# A helical minibinder against an actinomycete integrase domain

The surface this binder covers is mostly one face of a target helix and the loop leading into it, where leucine and valine side chains lie among charged ones. The target is an integrase catalytic domain-containing protein from Actinomycetes, and the minibinder has 73 residues. All structures and changes in binding described here are computational predictions, not experimental observations.

Target sequence: MADAPNVVWAIDFQFDSTIDGKAIKIASMIDEHTRVSLLNIVERSITAERLVDELKKVFAAAGGPPKVLRMDNGPEFISQALQQFCDGRFGMSYIPPGTPWNNGHIESFNNRLRKECLNRNHWNTLLEARVVIGDFKAEWRVPVSESTRF

Starting binder sequence: MSEKEKEIKRHLDKIGRHLEIMLDYVKDALKKVEEAKDPEKLKEKREELLENANAVPIIVKKRTKQLKEIIKE

Co-folded model of the target and the binder:
């Protein structure tokens, strides 16, 4: 498959909590070629319906779906909903969790979100988390290749 | 522009972006209250609105403290 924008989009999930111990669930998605952050969901829980709705918005903004949507980790009920969603679309494939892929880009993104944003904040409220995480993703810039960085 | 002035500008820009994002969430919560027809849904949406409204001053306080630290240096 050609290495190009809008070919492979990867979704992953992370957890955090507000200081009262209540859960925060974070869904992120990147384009594996451009490494651009494409999706931000920060909620107490994430339904399959909410994720599909947000995917539709991203597809519209990008001018269409990717060829491959991949979920690296996540709840089975969401994976099943994504499978059904992708099965209804011509020319699109879904890769569920548990399929090996040679990529570190969504993992690298998640590590950096954890270290540079989540670990540096104590969330008093869900809104605070939504605002700060949303801003981090909106300003997300991947390094240019190591050979051209400096 | 000095390095301190650049840092102040970055923080003010961050405050502006955070306020915009906060206002969008608050407006959405208000819309959900206005659209709710079921008494149980209305109670749920009002609680969400109140939670958002109470969060705004907390976020503003944190950003103001950060700006004060940059200025004080």
């Amino acid at each position: 498959m050609a290495d190009a924008p809008n070919v492979v989009w990867a979704i992953d999930f992370q957890f955090d909590s507000t200081i009262d111990g209540k859960a925060i669930k974070i869904a992120s998605m990147i384009d594996e070629h451009t490494r651009v952050s494409l999706l931000n969901i920060v909620e107490r829980s994430i339904t399959a319906e909410r994720l599909v709705d947000e995917l539709k918005k991203v597809f519209a903004a990008a001018g269409g779906p990717p060829k491959v949507l991949r979920m690296d980790n996540g709840p089975e009920f969401i994976s099943q909903a994504l499978q059904q969603f992708c099965d209804g679309r011509f020319g699109m494939s879904y890769i569920p969790p548990g399929t090996p892929w040679n990529n570190g880009h969504i993992e690298s993104f998640n590590n950096r979100l954890r270290k540079e944003c989540l670990n540096r904040n104590h969330w008093n409220t869900l809104l605070e988390a939504r605002v700060v995480i949303g801003d981090f993703k909106a300003e997300w810039r991947v390094p240019v290749s190591e050979s051209t960085r400096f | 522009m000095s390095e301190k002035e650049k840092e102040i500008k970055r923080h003010l820009d961050k405050i502006g972006r955070h306020l915009e994002i906060m206002l969008d969430y608050v407006k959405d919560a208000l819309k959900k209250v206005e659209e709710a027809k079921d008494p149980e849904k209305l109670k749920e949406k009002r609680e969400e609105l109140l939670e958002n409204a109470n969060a705004v001053p907390i976020i503003v306080k944190k950003r103001t403290k950060q700006l004060k630290e940059i200025i004080k240096e």

At the start, binder helix 1 runs along the target from Leu127 to Glu139, while binder helix 2 covers the stretch from His122 to Glu128. Each variant is made from the parent sequence, meaning the best design so far, and is compared with it. All mutations are in the binder.

## Both binder helices against the target

What does Glu51Met + Ala55Leu do on helix 2? Predicted binding is greatly reduced. In the parent, Glu51 forms a salt bridge with target Arg44, and Ala55 rests against target Thr125 and Leu127. The variant cannot be placed reliably on the target. Losing the charge could matter, as could forcing leucine into a space that fits alanine, but the pair does not separate these causes.

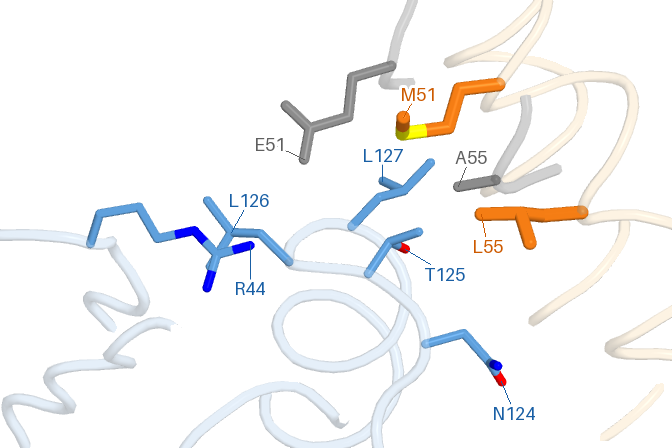
Glu51Met + Ala55Leu near target Arg44, Thr125 and Leu127, with old side chains gray, new ones orange and target residues blue. Dashes in these pictures mark polar contacts in a single prediction; the text follows the consensus of the predictions, so the two can differ.

How does Ile59Arg, a turn further along helix 2, fare? It ranks far lower. The isoleucine lies against target Leu127 and Glu128. Arginine might in principle pair with that glutamate, but no dependable binding arrangement emerges, suggesting that a long, charged side chain is a poor substitute for compact nonpolar packing here.

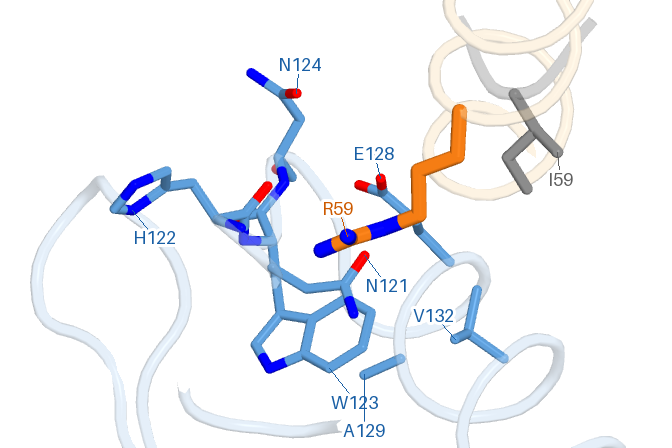
Ile59Arg, laid onto the parent's pose, near target Asn124, Glu128 and Val132.

What follows from Arg17His on helix 1? The predicted effect is negative. Arg17 lies against target Asp135 and Glu139 and forms salt bridges with them, whereas the variant's placement is uncertain. Histidine is shorter and mostly neutral, so it probably serves this acidic patch less well.

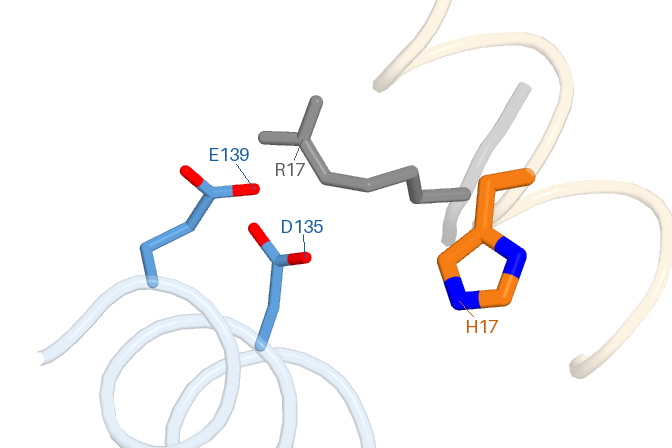
Arg17His beside target Asp135 and Glu139.

Where does Arg63Tyr, on helix 2, rank? It ranks higher and becomes the parent sequence. Arg63 only grazes target Val132, and the tyrosine lightly brushes Val131 and Val132. Meanwhile, binder Asn52 loses its contact with target Leu127, and binder Lys62 its hydrogen bond to target Asn124. An aromatic ring may suit the nearby valines, but these contacts do not clearly explain the gain.

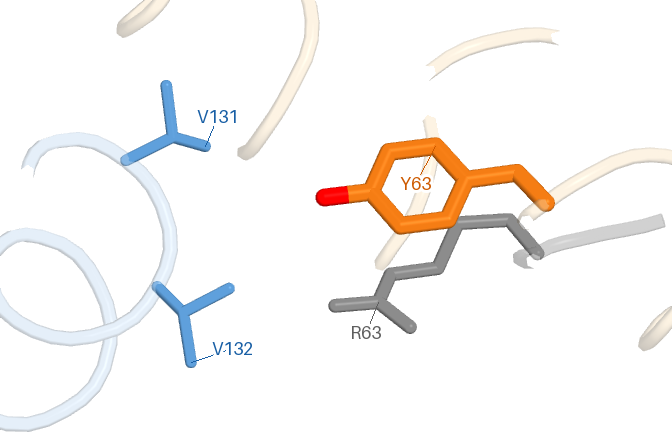
Arg63Tyr beside target Val131 and Val132.

## Helix 1 and the target's acidic patch

What happens with Arg17Lys + Tyr25Arg? Predicted binding is sharply reduced. The variant has no trustworthy docked position. It alters both the residue that bridges to target Asp135 and Glu139 and the ring that covers target Leu127 and Arg130, so either mutation could be responsible.

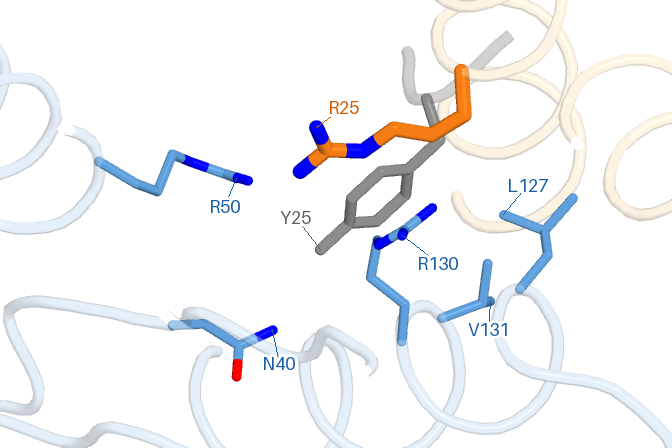
The Tyr25Arg mutation near target Leu127, Arg130 and Val131.

And what does Arg17Lys do alone? It too ranks far lower. Lysine keeps the contact and salt bridge with target Asp135 but loses those with Glu139. Positive charge alone seems insufficient, perhaps because spanning the acids takes arginine's broad guanidinium group. Since this mutation causes a large drop by itself, the effect of Tyr25Arg remains unknown.

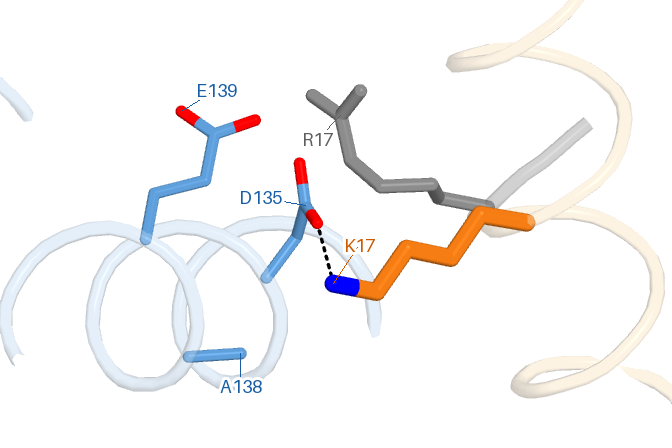
Arg17Lys with target Asp135, Ala138 and Glu139.

How does His18Leu + Ile21Arg compare with the parent? Predicted binding is improved, and both mutations are carried forward. Leu18 keeps the histidine's contacts with target Val131, Val132 and Asp135, giving up a hydrogen bond to Asp135. Where Ile21 touched target Val131 and Asp135, Arg21 lies along Val131 and Gly134 and donates a hydrogen bond to the Gly134 backbone.

Elsewhere, binder Tyr25 now meets target Val131, and binder Tyr63 settles against target Glu128 with a hydrogen bond. Leucine may suit the valines better and arginine may add useful reach, but neither can be credited separately.

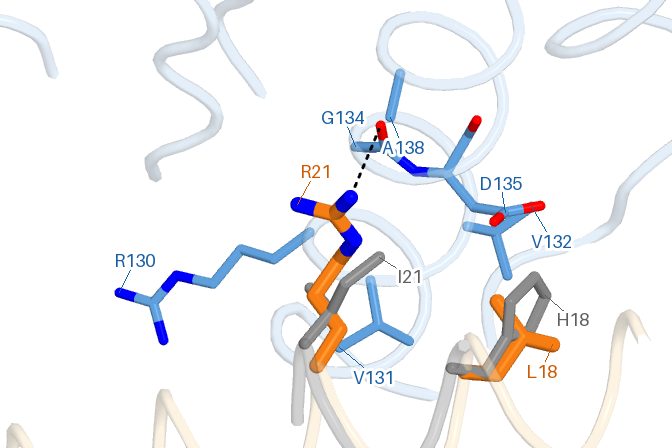
His18Leu + Ile21Arg against target Val131, Val132, Gly134 and Asp135.

What is the effect of Arg17Met in this new parent? The predicted effect is strongly negative. Methionine is long but uncharged, and it merely skims target Asp135 and Glu139 where arginine formed salt bridges. Binder Arg21 also loses its packing against target Gly134, as does binder Tyr63 against target Val132. A new salt bridge from binder Lys14 to Asp135 apparently cannot compensate.

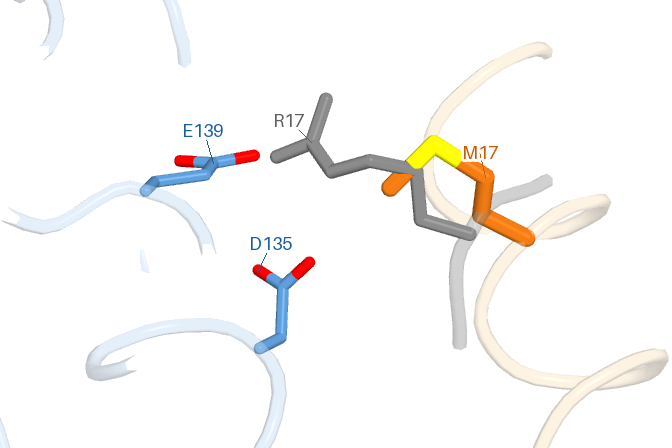
Arg17Met facing target Asp135 and Glu139.

How does Arg17Lys behave now that Leu18 and Arg21 are present? Once again it ranks far lower. This time lysine makes no salt bridge and has only a glancing contact with target Glu139. Binder Leu18 slips off target Val132, and binder Lys32 approaches the like-charged target Arg50, although binder Glu51 gains a salt bridge with target Arg44. The preference for arginine holds in both backgrounds.

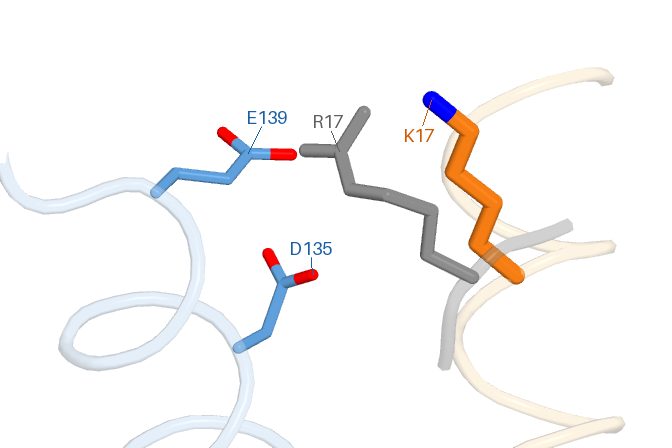
Arg17Lys next to target Asp135 and Glu139.

## Helix 2 and the target's loop-to-helix junction

What comes of Ala55Gly? Predicted binding is greatly reduced. Alanine's methyl group sits against target Thr125 and Leu127, which glycine hardly reaches. Binder Lys62 loses its hydrogen bond to the target His122 backbone, and binder Tyr63 disengages from target Glu128. The methyl probably fills a small space that helps seat the helix, and glycine's flexibility may add to the cost.

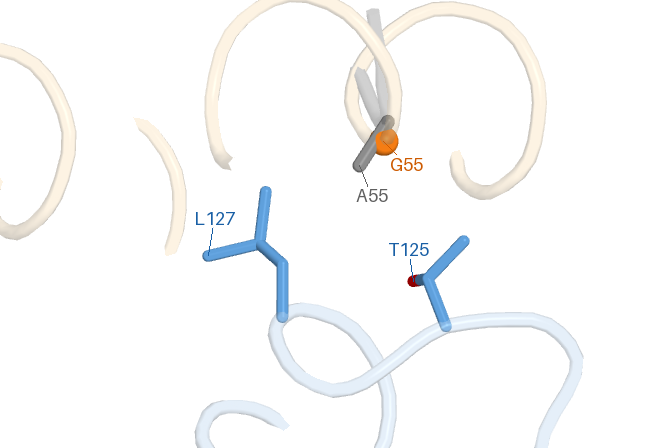
Ala55Gly beside target Thr125 and Leu127.

How does the design respond to Lys62Ala? The variant ranks far lower. Lys62 forms a hydrogen bond to the target His122 backbone and lies against target Glu128 in a salt bridge, while alanine makes no lasting contact. Other binder residues suffer too: Arg17 loses packing with target Asp135, Leu18 with target Val132, and Tyr63 its hydrogen bond to Glu128. The lysine appears to anchor the binder across the target's loop and helix.

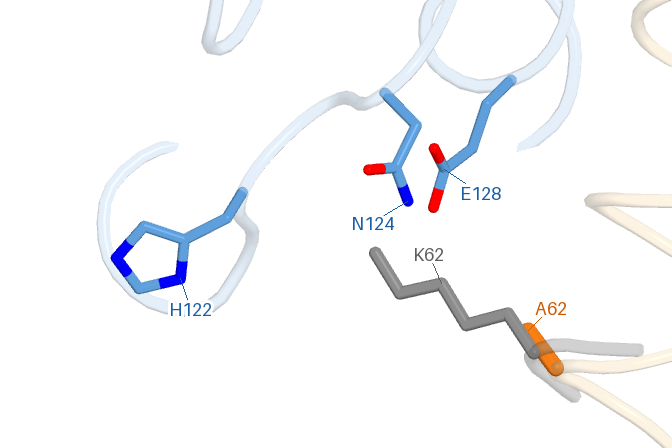
Lys62Ala with target His122, Asn124 and Glu128.

What does Ile59Lys bring? Its predicted effect is negative. Lysine stays against target Glu128 and adds a salt bridge there, but gives up isoleucine's contact with Leu127. Binder Lys62 regains its hydrogen bond to target Asn124, yet on helix 1, Arg17 loses packing with target Asp135 and Glu139, and Arg21 with target Gly134. Taken with Ile59Arg, this suggests that covering Leu127 is worth more than an extra charge pair.

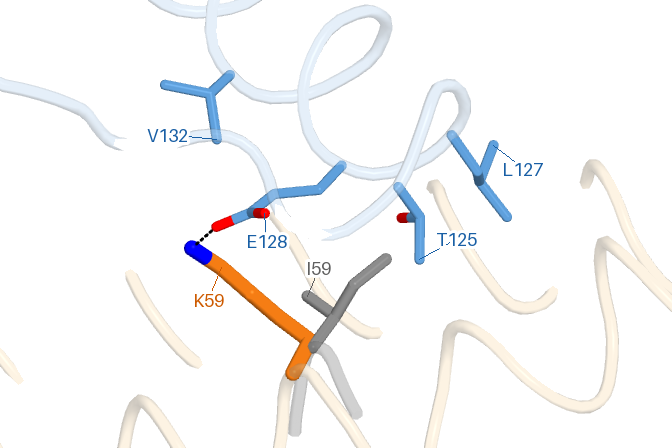
Ile59Lys among target Thr125, Leu127, Glu128 and Val132.

## Around target Leu127 and Val131, and along helix 1

Where does Arg21His + Ile59Thr stand? It ranks lower. His21 keeps contact with target Val131 and forms a hydrogen bond to Asp135, but no longer reaches Gly134. Thr59 leaves target Leu127 and scarcely meets Glu128. Binder Arg17 loses its salt bridge to Asp135 and its packing on the acidic patch, while binder Ile58 and Lys62 gain contacts with the target loop. Both new side chains are smaller and may cover the surface less well, though their shares of the loss are unknown.

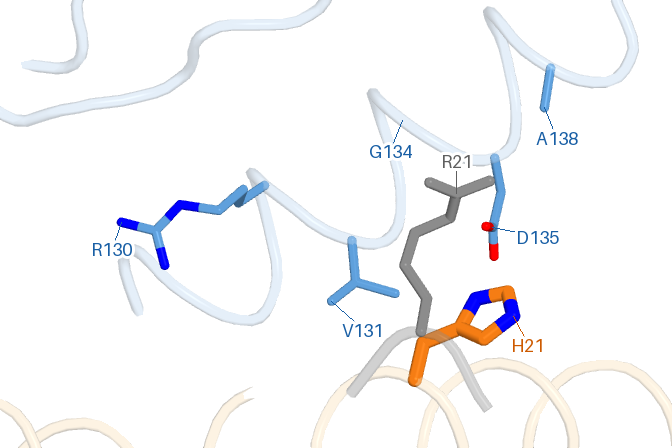
The Arg21His mutation near target Val131, Gly134 and Asp135.

What results from Asn52Thr on helix 2? Predicted binding is improved, making this the new parent sequence. Both the parent's asparagine and the threonine lie against target Leu127, and threonine's methyl group may be the better partner for a leucine. The contacts offer little further explanation: binder Ile58 leaves target Asn124, and binder Lys32 comes near the similarly charged target Arg50.

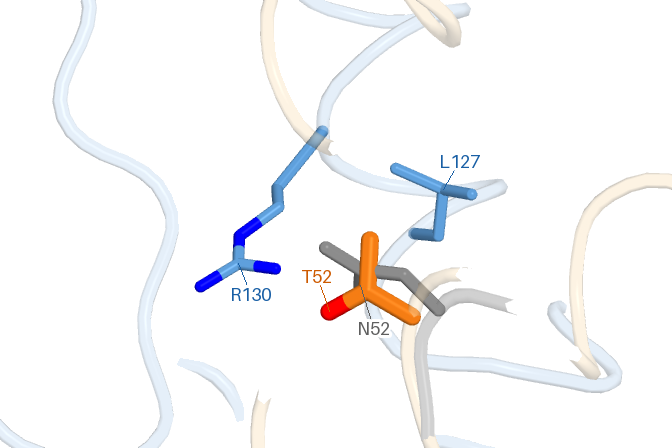
Asn52Thr beside target Leu127 and Arg130.

What about Arg21Thr + Thr52Asn? The predicted effect is strongly negative. In this parent, Arg21 contacts target Val131, Gly134 and Asp135 and bonds to the Gly134 backbone, whereas threonine reaches only Val131. Asn52 still touches target Leu127. Binder Arg17 loses packing with Asp135 and binder Met22 with Val131. Reversing the previous gain probably accounts for some of the drop, and its size suggests that shortening residue 21 adds to it, though that is not tested alone.

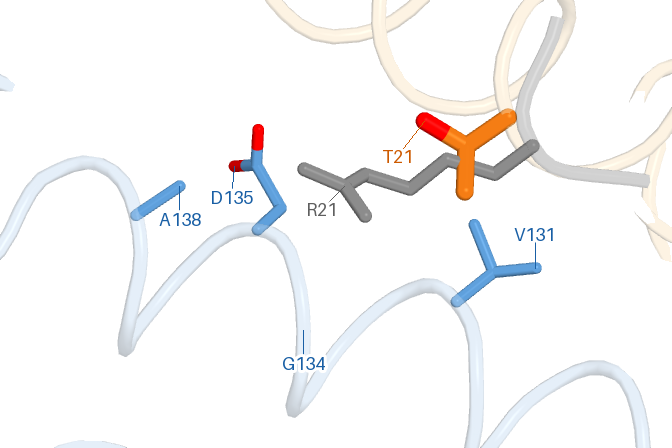
The Arg21Thr mutation with target Val131, Gly134, Asp135 and Ala138.

How does Arg21Lys perform? Predicted binding is essentially unchanged, and the parent keeps its arginine. Lysine covers the same target residues, Val131, Gly134 and Asp135, without the backbone hydrogen bond. That bond therefore looks dispensable, and a long, positively charged side chain lying across the surface seems sufficient. The same exchange is costly at position 17, so whether a mutation is conservative depends on its site.

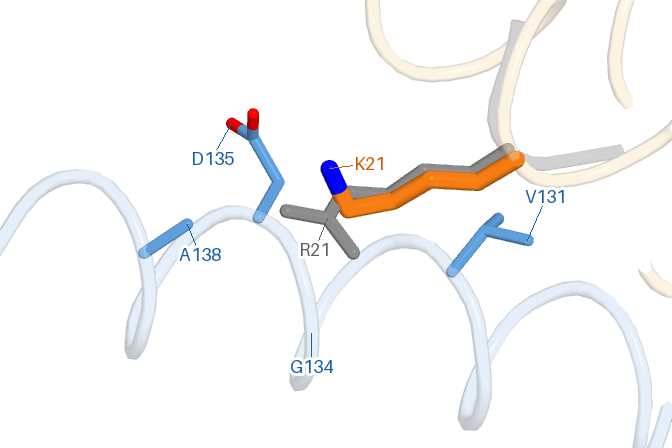
Arg21Lys against target Val131, Gly134, Asp135 and Ala138.

What is the outcome of Arg17Asn? It ranks far lower. Short, neutral asparagine makes only faint contact with target Asp135 and Glu139, and the salt bridges disappear, although binder Ile58 returns to target Asn124. Like histidine, lysine and methionine, it presumably lacks arginine's combination of reach, charge and a broad hydrogen-bonding tip.

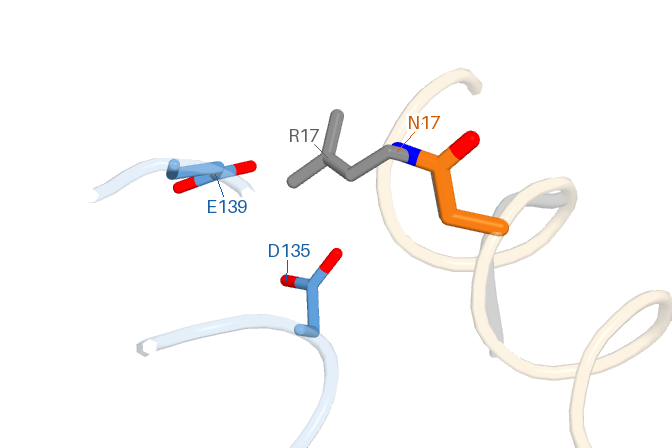
Arg17Asn opposite target Asp135 and Glu139.

What does Arg10Ala, earlier in helix 1, do? The predicted effect is about neutral, and the mutation is not carried forward. Neither arginine nor alanine holds a persistent contact with the target here, which suggests that the position lies outside the working interface.

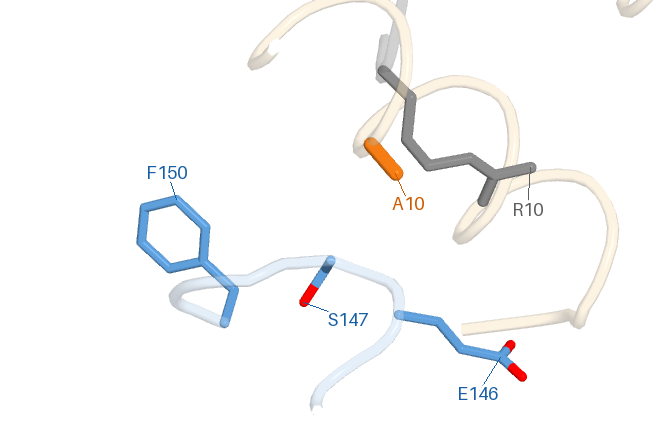
Arg10Ala with target Glu146, Ser147 and Phe150.

## The whole interface

The best design overall carries His18Leu + Ile21Arg + Asn52Thr + Arg63Tyr. It ranks far higher than the starting binder, and its interface is predicted with confidence.

Final binder sequence: MSEKEKEIKRHLDKIGRLLERMLDYVKDALKKVEEAKDPEKLKEKREELLETANAVPIIVKKYTKQLKEIIKE

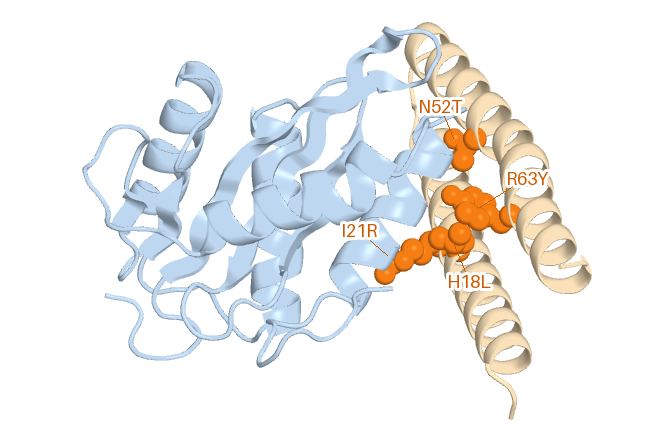
The final complex, with the target pale blue, the binder pale orange and side chains that differ from the start as orange spheres.

The predictions favor a binder with a positively charged anchor on either side of a nonpolar center. Arg17 pairs with target Asp135 and Glu139, and no replacement tried matches it. Lys62 joins target Glu128 to the backbone of target His122. Between these anchors, small Ala55 and nonpolar Ile59 fit against target Leu127, with threonine preferred to asparagine at position 52.

Around target Val131 and Val132, the predictions favor Leu18 together with a long side chain at position 21, either arginine or lysine, and tyrosine over arginine at position 63. Binder Met22 and Tyr25 also cover target Leu127 and Val131, though neither is tested alone.

The predictions argue against replacing Arg17, even with lysine, trimming Lys62 to alanine or Ala55 to glycine, and putting a positive charge at position 59. Leucine at 55 and shorter side chains at 21 also warrant caution, although that evidence comes only from paired mutations.